Minibinder design against a Bacillales RNA polymerase

The target was RNA polymerase from Bacillales, possibly a single domain of it.

Target sequence: MDVIGRLKQKDEAALQWIMRQFGDELLRTAFLLLRDRYDAEEAVQDSFIQAFRHIEQLQDESKLRNWLIRIVVNRCRMKQRAWSWRRFLPSPRMEEMMGGFPTPGPEEKLLTKWRNEGLSQAIHRLKYIYRESITLYYFNEMSVSDIAGYLQLSENTVKARLARGRQQLQQMLEQEELDAKNRTAFD

Starting binder sequence: MAETFRRIQEADRENPDSDAPLLAALDLAIQIDVALEEEPDPGSERARSLRRLRREVLRFIRDWKRR

Backbone model:
């Protein structure tokens, strides 16, 4: 019996298997979109709960991965809206400063390492619409056509968001490189 | 850029538990696409070389994620 059939029977072992197979990709996706480690972990947990409750909507096992990615992206959108309305989240700099906490489990270690990388910091500075398109295209390997269908946008809009996001990221990374050179020279 | 990719692959082989090569490969893929957008002749040898490298970098990212 395939994993989809077992999930439709509410088999918790099949859910655990799916979490092991896709959990890291979903967590990395959520972290790139949300900045906050705890929000990313919560979005992933919520996404697997939603997947378990709604697996009957999925008819084709080959679409399981993209279906899970869609669920986590929707959860991230909800958290992004709530974040902007409720209060300030810690800045990317504050998260960087807090990266020295005791070594957590594998998922926390992964997100701490990604938080310290210049690309993830630059992605977090993008407006959400660019951050989303960049993440789906480069990290999740979705085609422009898939992204357009998923986000209900024209392909030209997705291409424009990707082009704008790429240019902004390159400018941010060039500025970070210049700032690092100035710090080294000052020290 | 081809030298940068070779160094990414070497770093990945030396420490397969590290995510740093994945993030470097994502950054390189973005740099290649920016360079392609700036290339005035899409049929030039430079553009063809960039597209070949792009395919290799994207395949590396895909294969990395399947581990």
């Amino acid at each position: 019996m395939d994993v989809i059939g077992r999930l439709k029977q509410k088999d918790e072992a099949a859910l655990q298997w799916i979490m092991r197979q896709f959990g890291d990709e979903l967590l990395r996706t959520a972290f790139l979109l949300l900045r906050d480690r705890y929000d990313a972990e919560e979005a992933v947990q919520d996404s697997f709960i939603q997947a378990f409750r709604h697996i009957e909507q999925l008819q084709d096992e080959s679409k399981l991965r993209n279906w899970l990615i869609r669920i986590v992206v929707n959860r991230c959108r909800m958290k992004q809206r709530a974040w902007s309305w409720r209060r300030f989240l810690p800045s990317p700099r504050m998260e960087e400063m807090m990266g020295g906490f005791p070594t957590p489990g594998p998922e926390e270690k992964l997100l701490t390492k990604w938080r310290n990388e210049g690309l993830s910091q630059a992605i977090h500075r993008l407006k959400y619409i660019y951050r989303e398109s960049i993440t789906l295209y480069y990290f999740n390997e979705m085609s422009v056509s898939d992204i357009a269908g998923y986000l209900q946008l024209s392909e030209n809009t997705v291409k424009a968001r990707l082009a704008r996001g790429r240019q902004q990221l390159q400018q941010m990374l060039e500025q970070e490189e210049l700032d690092a050179k100035n710090r080294t020279a000052f020290d | 850029m081809a030298e940068t990719f070779r160094r990414i692959q070497e770093a990945d082989r030396e420490n397969p538990d590290s995510d740093a090569p994945l993030l470097a490969a994502l950054d390189l893929a973005i740099q290649i696409d920016v360079a392609l957008e700036e290339e005035p002749d899409p049929g030039s040898e430079r553009a063809r070389s960039l597209r070949r490298l792009r395919r290799e970098v994207l395949r590396f990212i895909r294969d990395w994620k399947r581990r």

All structures and effects described here are model predictions, and none was tested experimentally.

Step 1. The predicted binding outlook for A11→E was negative. This position, in the binder's first helix, made no lasting contact with the target as either alanine or glutamate. Elsewhere, binder L23 and D27 gained packing against target L119 and L173, respectively. These contacts did not explain the loss, and the starting design remained the parent.

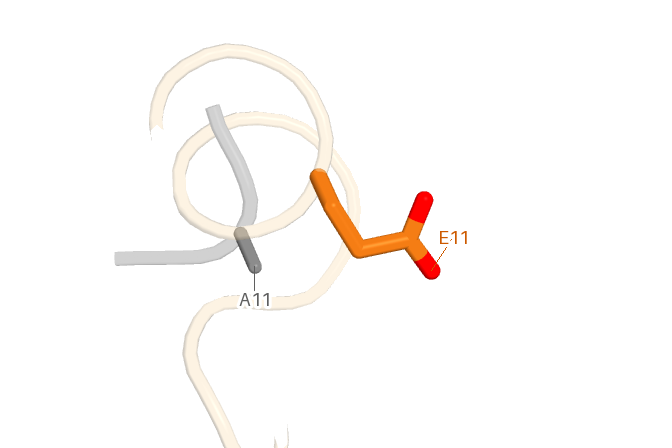
A11→E, with no target residue near enough to draw; close-ups show the old side chain in gray, the new one in orange and target residues in blue. These views use one predicted model apiece and draw its polar contacts as dashes; the text counts only contacts that most of the models share.

Step 2. Once D27→I was in the sequence, predicted affinity was higher. The aspartate, in the binder's second helix, had only grazed target L119 and L173. Isoleucine packed against both, as well as target I123 and L169. The pose shifted, bringing binder I30 onto target I134 and binder Q31 onto target L173, while binder K65 lost its salt bridge to target E25. Replacing a charge with a branched hydrocarbon probably suited this nonpolar patch. This design became the parent.

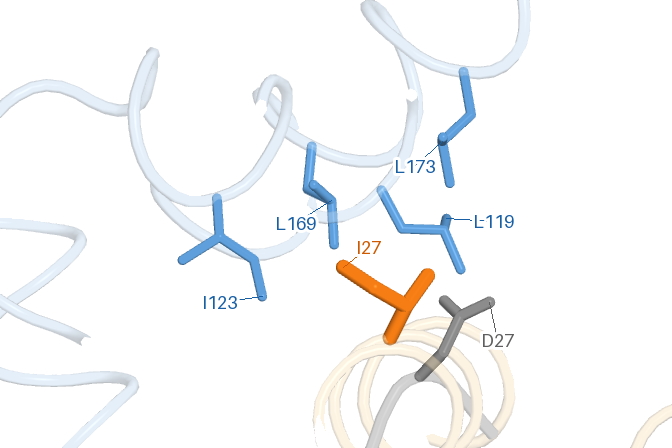
D27→I with target L119, I123, L169 and L173.

Step 3. Computed affinity following D33→Q turned out much lower. The aspartate in helix 2 had hydrogen-bonded to target Y138 and packed against Y138 and R166. With glutamine, the binder could not be placed reliably, so there were no new contacts to compare. A short carboxylate may have been needed to meet the tyrosine. The parent was kept.

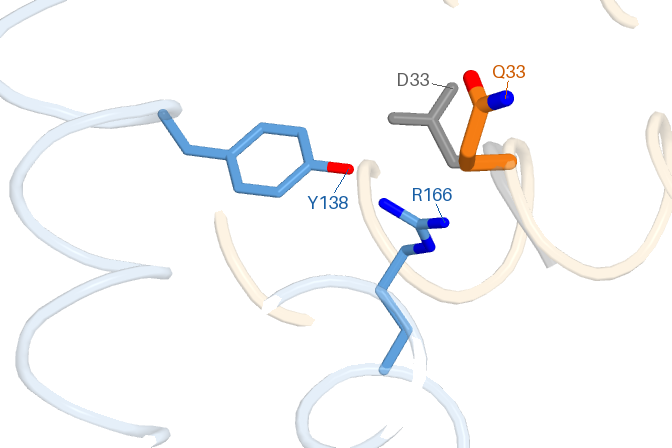
D33→Q with target Y138 and R166.

Step 4. For L58→Q, the predicted verdict was neutral. The leucine, in the binder's third helix, had made only glancing contact with target Y138 and E141. Glutamine hydrogen-bonded to the Y138 backbone and packed against E141, and in the shifted pose binder R54 also rested on Y138. The new bond may have done little more than repay the cost of taking an amide out of water. The substitution was not adopted at this step.

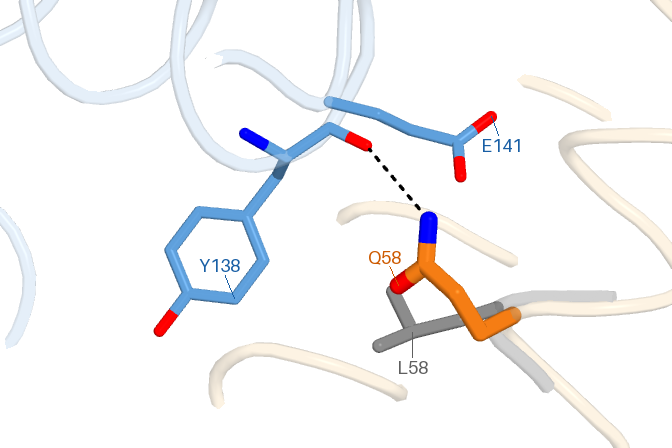
L58→Q with target Y138 and E141.

Step 5. With L23→F, E38→Q and L58→Q together, the modelled binding outlook was positive. In helix 2, L23 had packed only against target S120, whereas phenylalanine also reached target F31, L32, I123 and H124. Binder position 38 had no stable contact before or after, and Q58 repeated its contacts from step 4. Since L58→Q had been neutral alone, the larger nonpolar ring was a plausible source of the gain, although it was never tested separately. All three substitutions were carried forward.

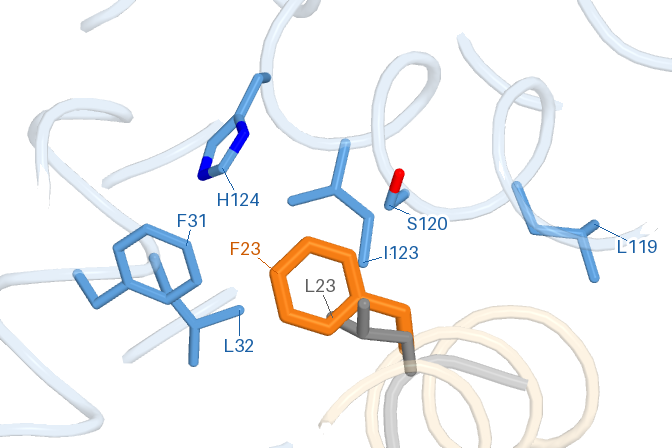
L23→F with target F31, L32, L119, S120, I123 and H124.

Step 6. Once D19→A, E37→W and K65→P were in place, expected affinity was far lower. No dependable pose emerged. In the parent, binder D19 had formed salt bridges with target R28 and R37, and binder E37 with target R166. Binder K65 had paired with target E141 and hydrogen-bonded to the backbones of target E25 and F139. The substitutions removed all three charges, and proline, which has no backbone NH, could also have distorted the end of helix 3. Their separate effects were unknown, and the parent stayed.

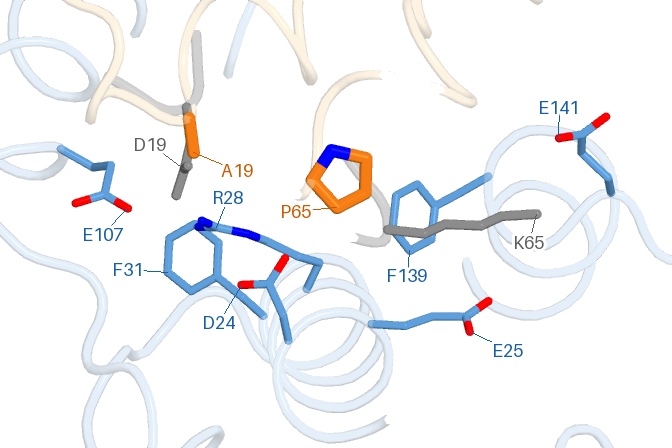
K65→P and D19→A with target D24, E25, R28, F31, E107, F139 and E141.

Step 7. Predicted binding following L26→A, Q31→L and D33→K, all in helix 2, turned out much weaker. Binder L26 had packed against target L32, Y138 and F139, and alanine held none of these contacts. The pose moved, and binder L31 touched target L119, A122 and L169 as well as L173. Binder K33 traded the aspartate's hydrogen bond to target Y138 for one to its backbone, and formed a salt bridge with target E141. The new contacts apparently could not offset the disruption around Y138 and F139. The set was dropped.

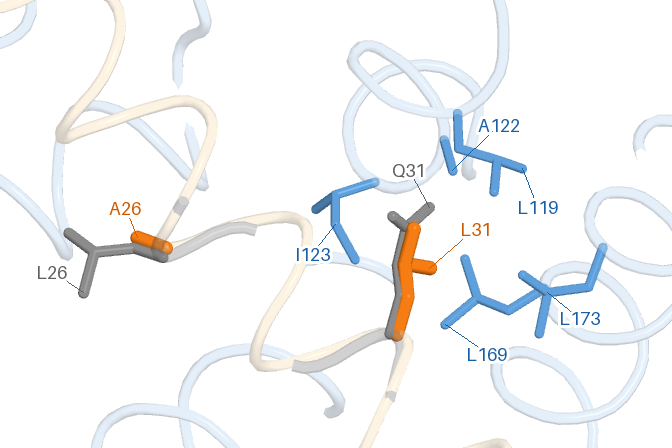
Q31→L and L26→A, with the old binder laid onto the new pose, beside target L119, A122, I123, L169 and L173.

Step 8. Q31→L was assessed alone, and the computed verdict was no real change. Leucine packed against target L173 just as glutamine had, without the wider reach seen in step 7. This suggested that the earlier loss came from L26→A, D33→K or both. The parent kept Q31.

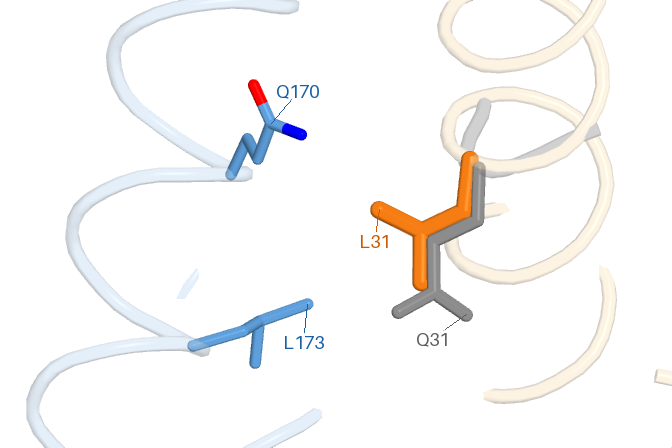
Q31→L with target Q170 and L173.

Step 9. The predicted outlook for A20→E, I27→L and V34→I was weaker binding. Binder position 20 lost its contact with target N116. Leucine at 27 kept target L119 and L173 but missed I123 and L169, while isoleucine at 34 added target Q170 to its contact with R166. Binder F23 gained target L119 but left F31 and S120, and binder L26 left target L32. Looser nonpolar packing may have been responsible, though no single substitution could be blamed. None was retained.

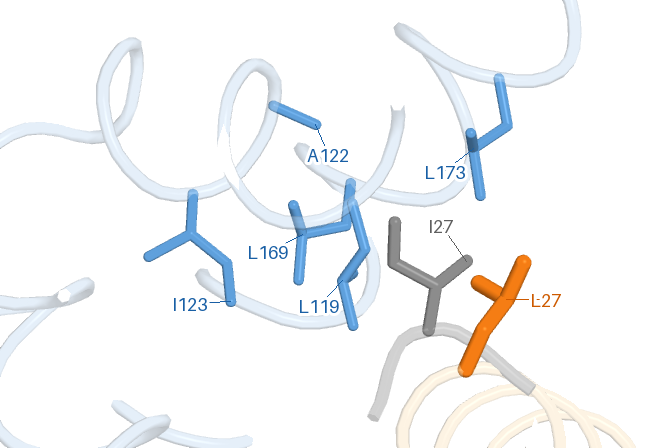
I27→L with target L119, A122, I123, L169 and L173.

Step 10. Once L22→D was introduced, modelled affinity was far lower. The leucine in helix 2 had packed against target F139, whereas aspartate made no persistent contact. A short, charged side chain was probably a poor cover for that aromatic ring, and a new contact between binder V34 and target Q170 did not compensate. The parent was unchanged.

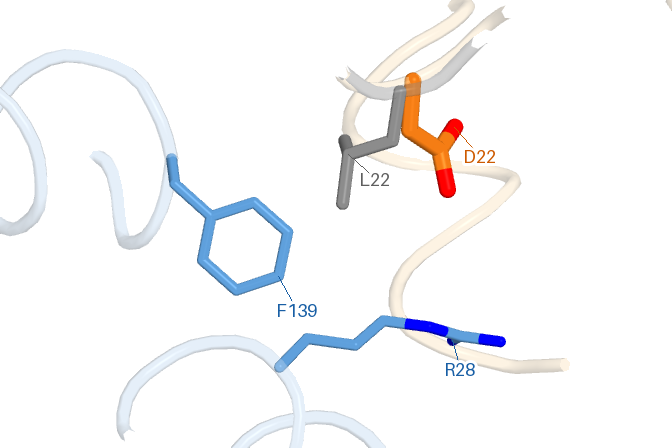
L22→D with target R28 and F139.

Step 11. Expected affinity following W64→F turned out higher. Tryptophan, near the end of helix 3, had packed against target R28. Phenylalanine kept that packing and added a hydrogen bond from its own backbone to R28. Binder L22 also gained contact with R28, and binder V34 with target Q170. The smaller ring may have let the binder settle more closely around the arginine. This design became the parent.

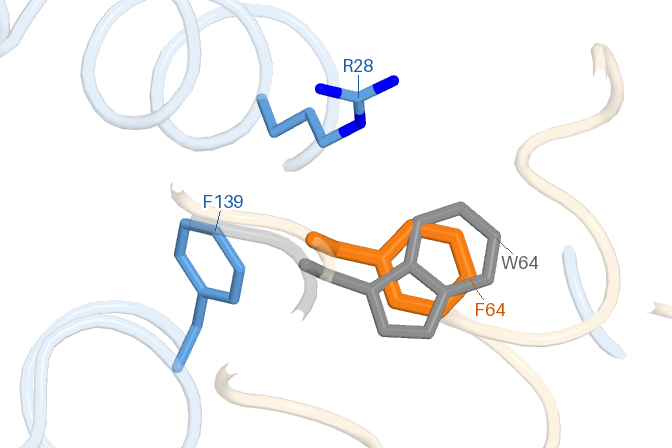
W64→F with target R28 and F139.

Step 12. For I27→W, the predicted verdict was a loss. Tryptophan still reached target L119, L169 and L173, but touched A122 in place of I123. As the pose shifted, binder F23 gained target L119 but lost I123 and H124, and binder L26 lost target L32. The bulky indole seemed to displace its neighbours, suggesting that shape mattered here as well as hydrophobicity. Isoleucine was kept.

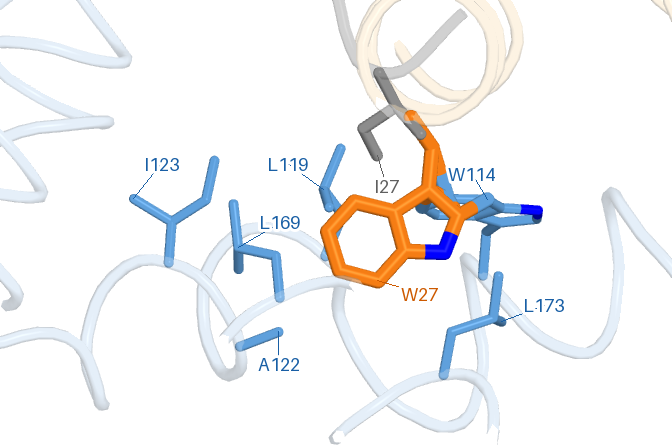
I27→W with target W114, L119, A122, I123, L169 and L173.

Step 13. The computed binding outlook for E37→Q was neutral. The binder's glutamate had formed a salt bridge with target R166, which glutamine only brushed. The bridge therefore seemed to contribute little, as is common for ion pairs exposed to water. The parent retained E37.

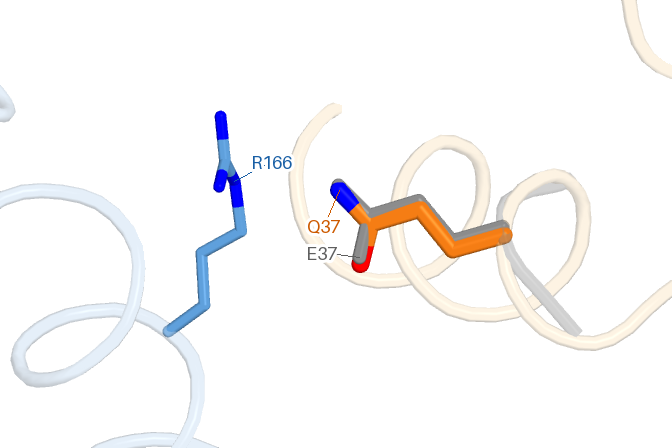
E37→Q with target R166.

Step 14. Once D33→E was in the sequence, predicted affinity was much lower. Glutamate packed against target R166 but lost the aspartate's hydrogen bond and packing with target Y138. Binder A29 and R54 also came away from Y138, while binder I8 and A24 picked up target W114. The charge was the same, so the extra methylene was the likely problem, consistent with the losses seen with the longer glutamine and, in combination, lysine. Aspartate stayed.

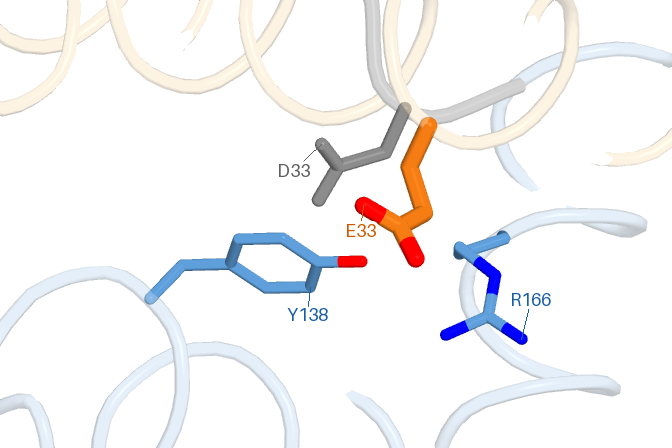
D33→E with target Y138 and R166.

Step 15. Modelled binding following R54→D turned out far weaker. The arginine in helix 3 had lain against target Y138, and aspartate made no lasting contact. Binder Q58 also lost its hold on target Y138 and E141, and binder K65 lost its backbone hydrogen bond with target E25, though it gained packing on E141. The long arginine may have helped seat this helix, and an added acid near binder D33 could have been unfavorable. The substitution was discarded.

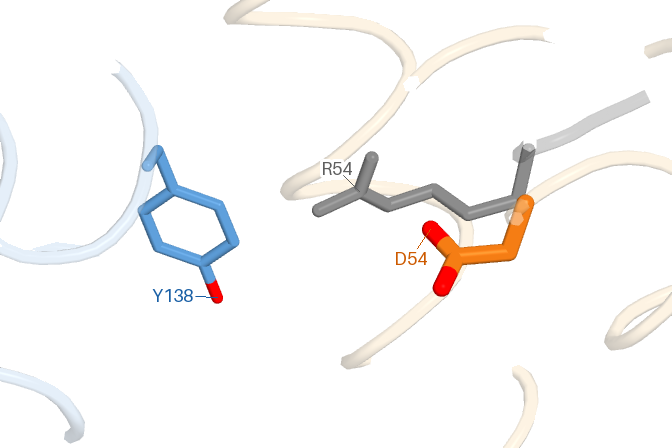
R54→D with target Y138.

Step 16. A11→E was assessed on the current parent, and the predicted verdict was neutral. As in step 1, neither residue held a stable contact with the target. The contacts did not explain why the outcomes differed, but glutamate helped in neither background. The parent kept A11.

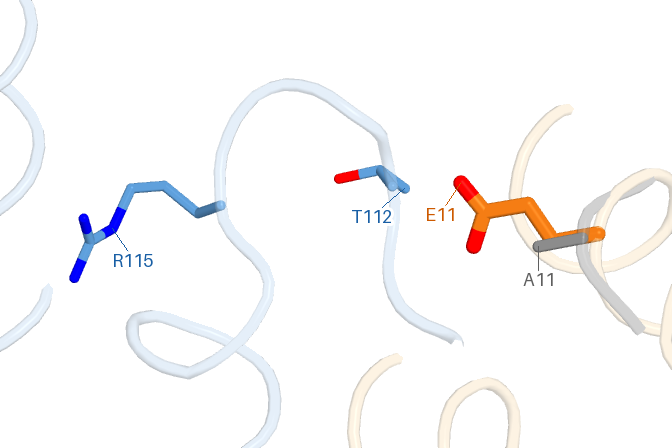
A11→E with target T112 and R115.

Step 17. The predicted binding outlook for L26→Q was strongly negative. The leucine had sat among target L32, I123, Y138 and F139. Glutamine kept only F139 of these, hydrogen-bonding to its backbone and to target E141. In the altered pose, binder F23, I27 and I30 moved onto F139, while binder L22 lost target R28 and F139. The polar bonds apparently could not replace a leucine filling this nonpolar site, which also fitted the loss with alanine in step 7. The parent stood.

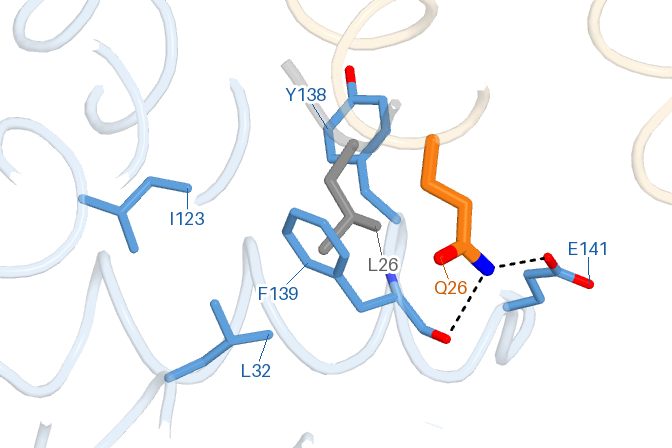
L26→Q with target L32, I123, Y138, F139 and E141.

Step 18. Once F23→S, Q58→E and F64→Q were in place, expected affinity was lower. Serine gave up the ring's packing on target F31, L32, I123 and H124, and only skimmed target L119. Binder E58 lost the hydrogen bond to the target Y138 backbone and put a negative charge near target E141. Binder Q64 no longer held target R28. The pose shifted, and binder D19 switched its salt bridge from R28 to target K113. Lost aromatic packing and charge repulsion could both have contributed, and the set was not kept.

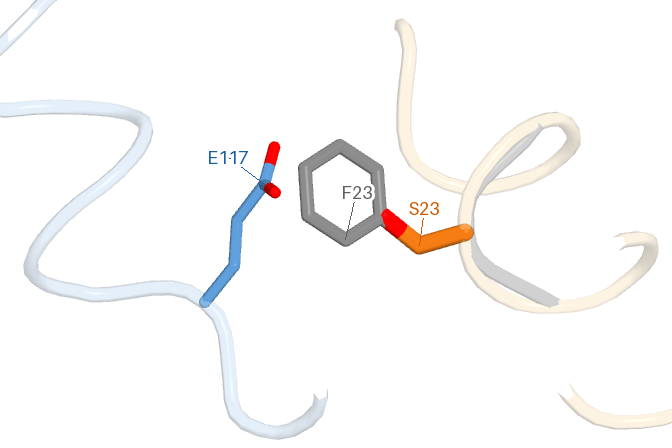
F23→S, with the old binder laid onto the new pose, beside target E117.

The best design overall came from step 11 and carried L23→F, D27→I, E38→Q, L58→Q and W64→F. It was predicted to bind far better than the starting design, with a confidently modelled interface.

Final binder sequence: MAETFRRIQEADRENPDSDAPLFAALILAIQIDVALEQEPDPGSERARSLRRLRREVQRFIRDFKRR

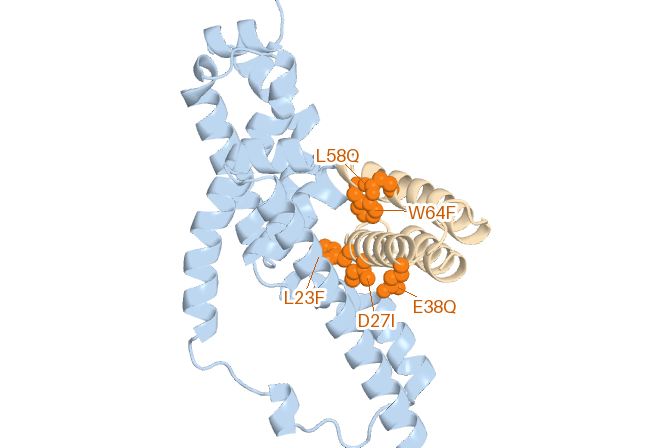
The whole final complex, with the target in pale blue, the binder in pale orange and the side chains that differ from the start as orange spheres.

The predictions favored a well-fitted nonpolar face on binder helix 2. This meant leucine at 22 against target F139, leucine at 26 among target L32, I123, Y138 and F139, and isoleucine at 27 against target L119, I123, L169 and L173. Phenylalanine at 23, reaching target F31 and H124, was also favored, though only as part of a set. Around target Y138, the models preferred a short aspartate at binder position 33 and a long arginine at 54. At target R28, they preferred phenylalanine to tryptophan at binder position 64.

The salt bridges of binder D19 and K65 appeared worth keeping, although they were only removed together, alongside another substitution. Glutamine at 58, leucine at 31 and glutamine at 37 each made little predicted difference alone. The changes to avoid were polar or charged residues at 22, 26 or 27, tryptophan at 27, a longer side chain at 33 and aspartate at 54.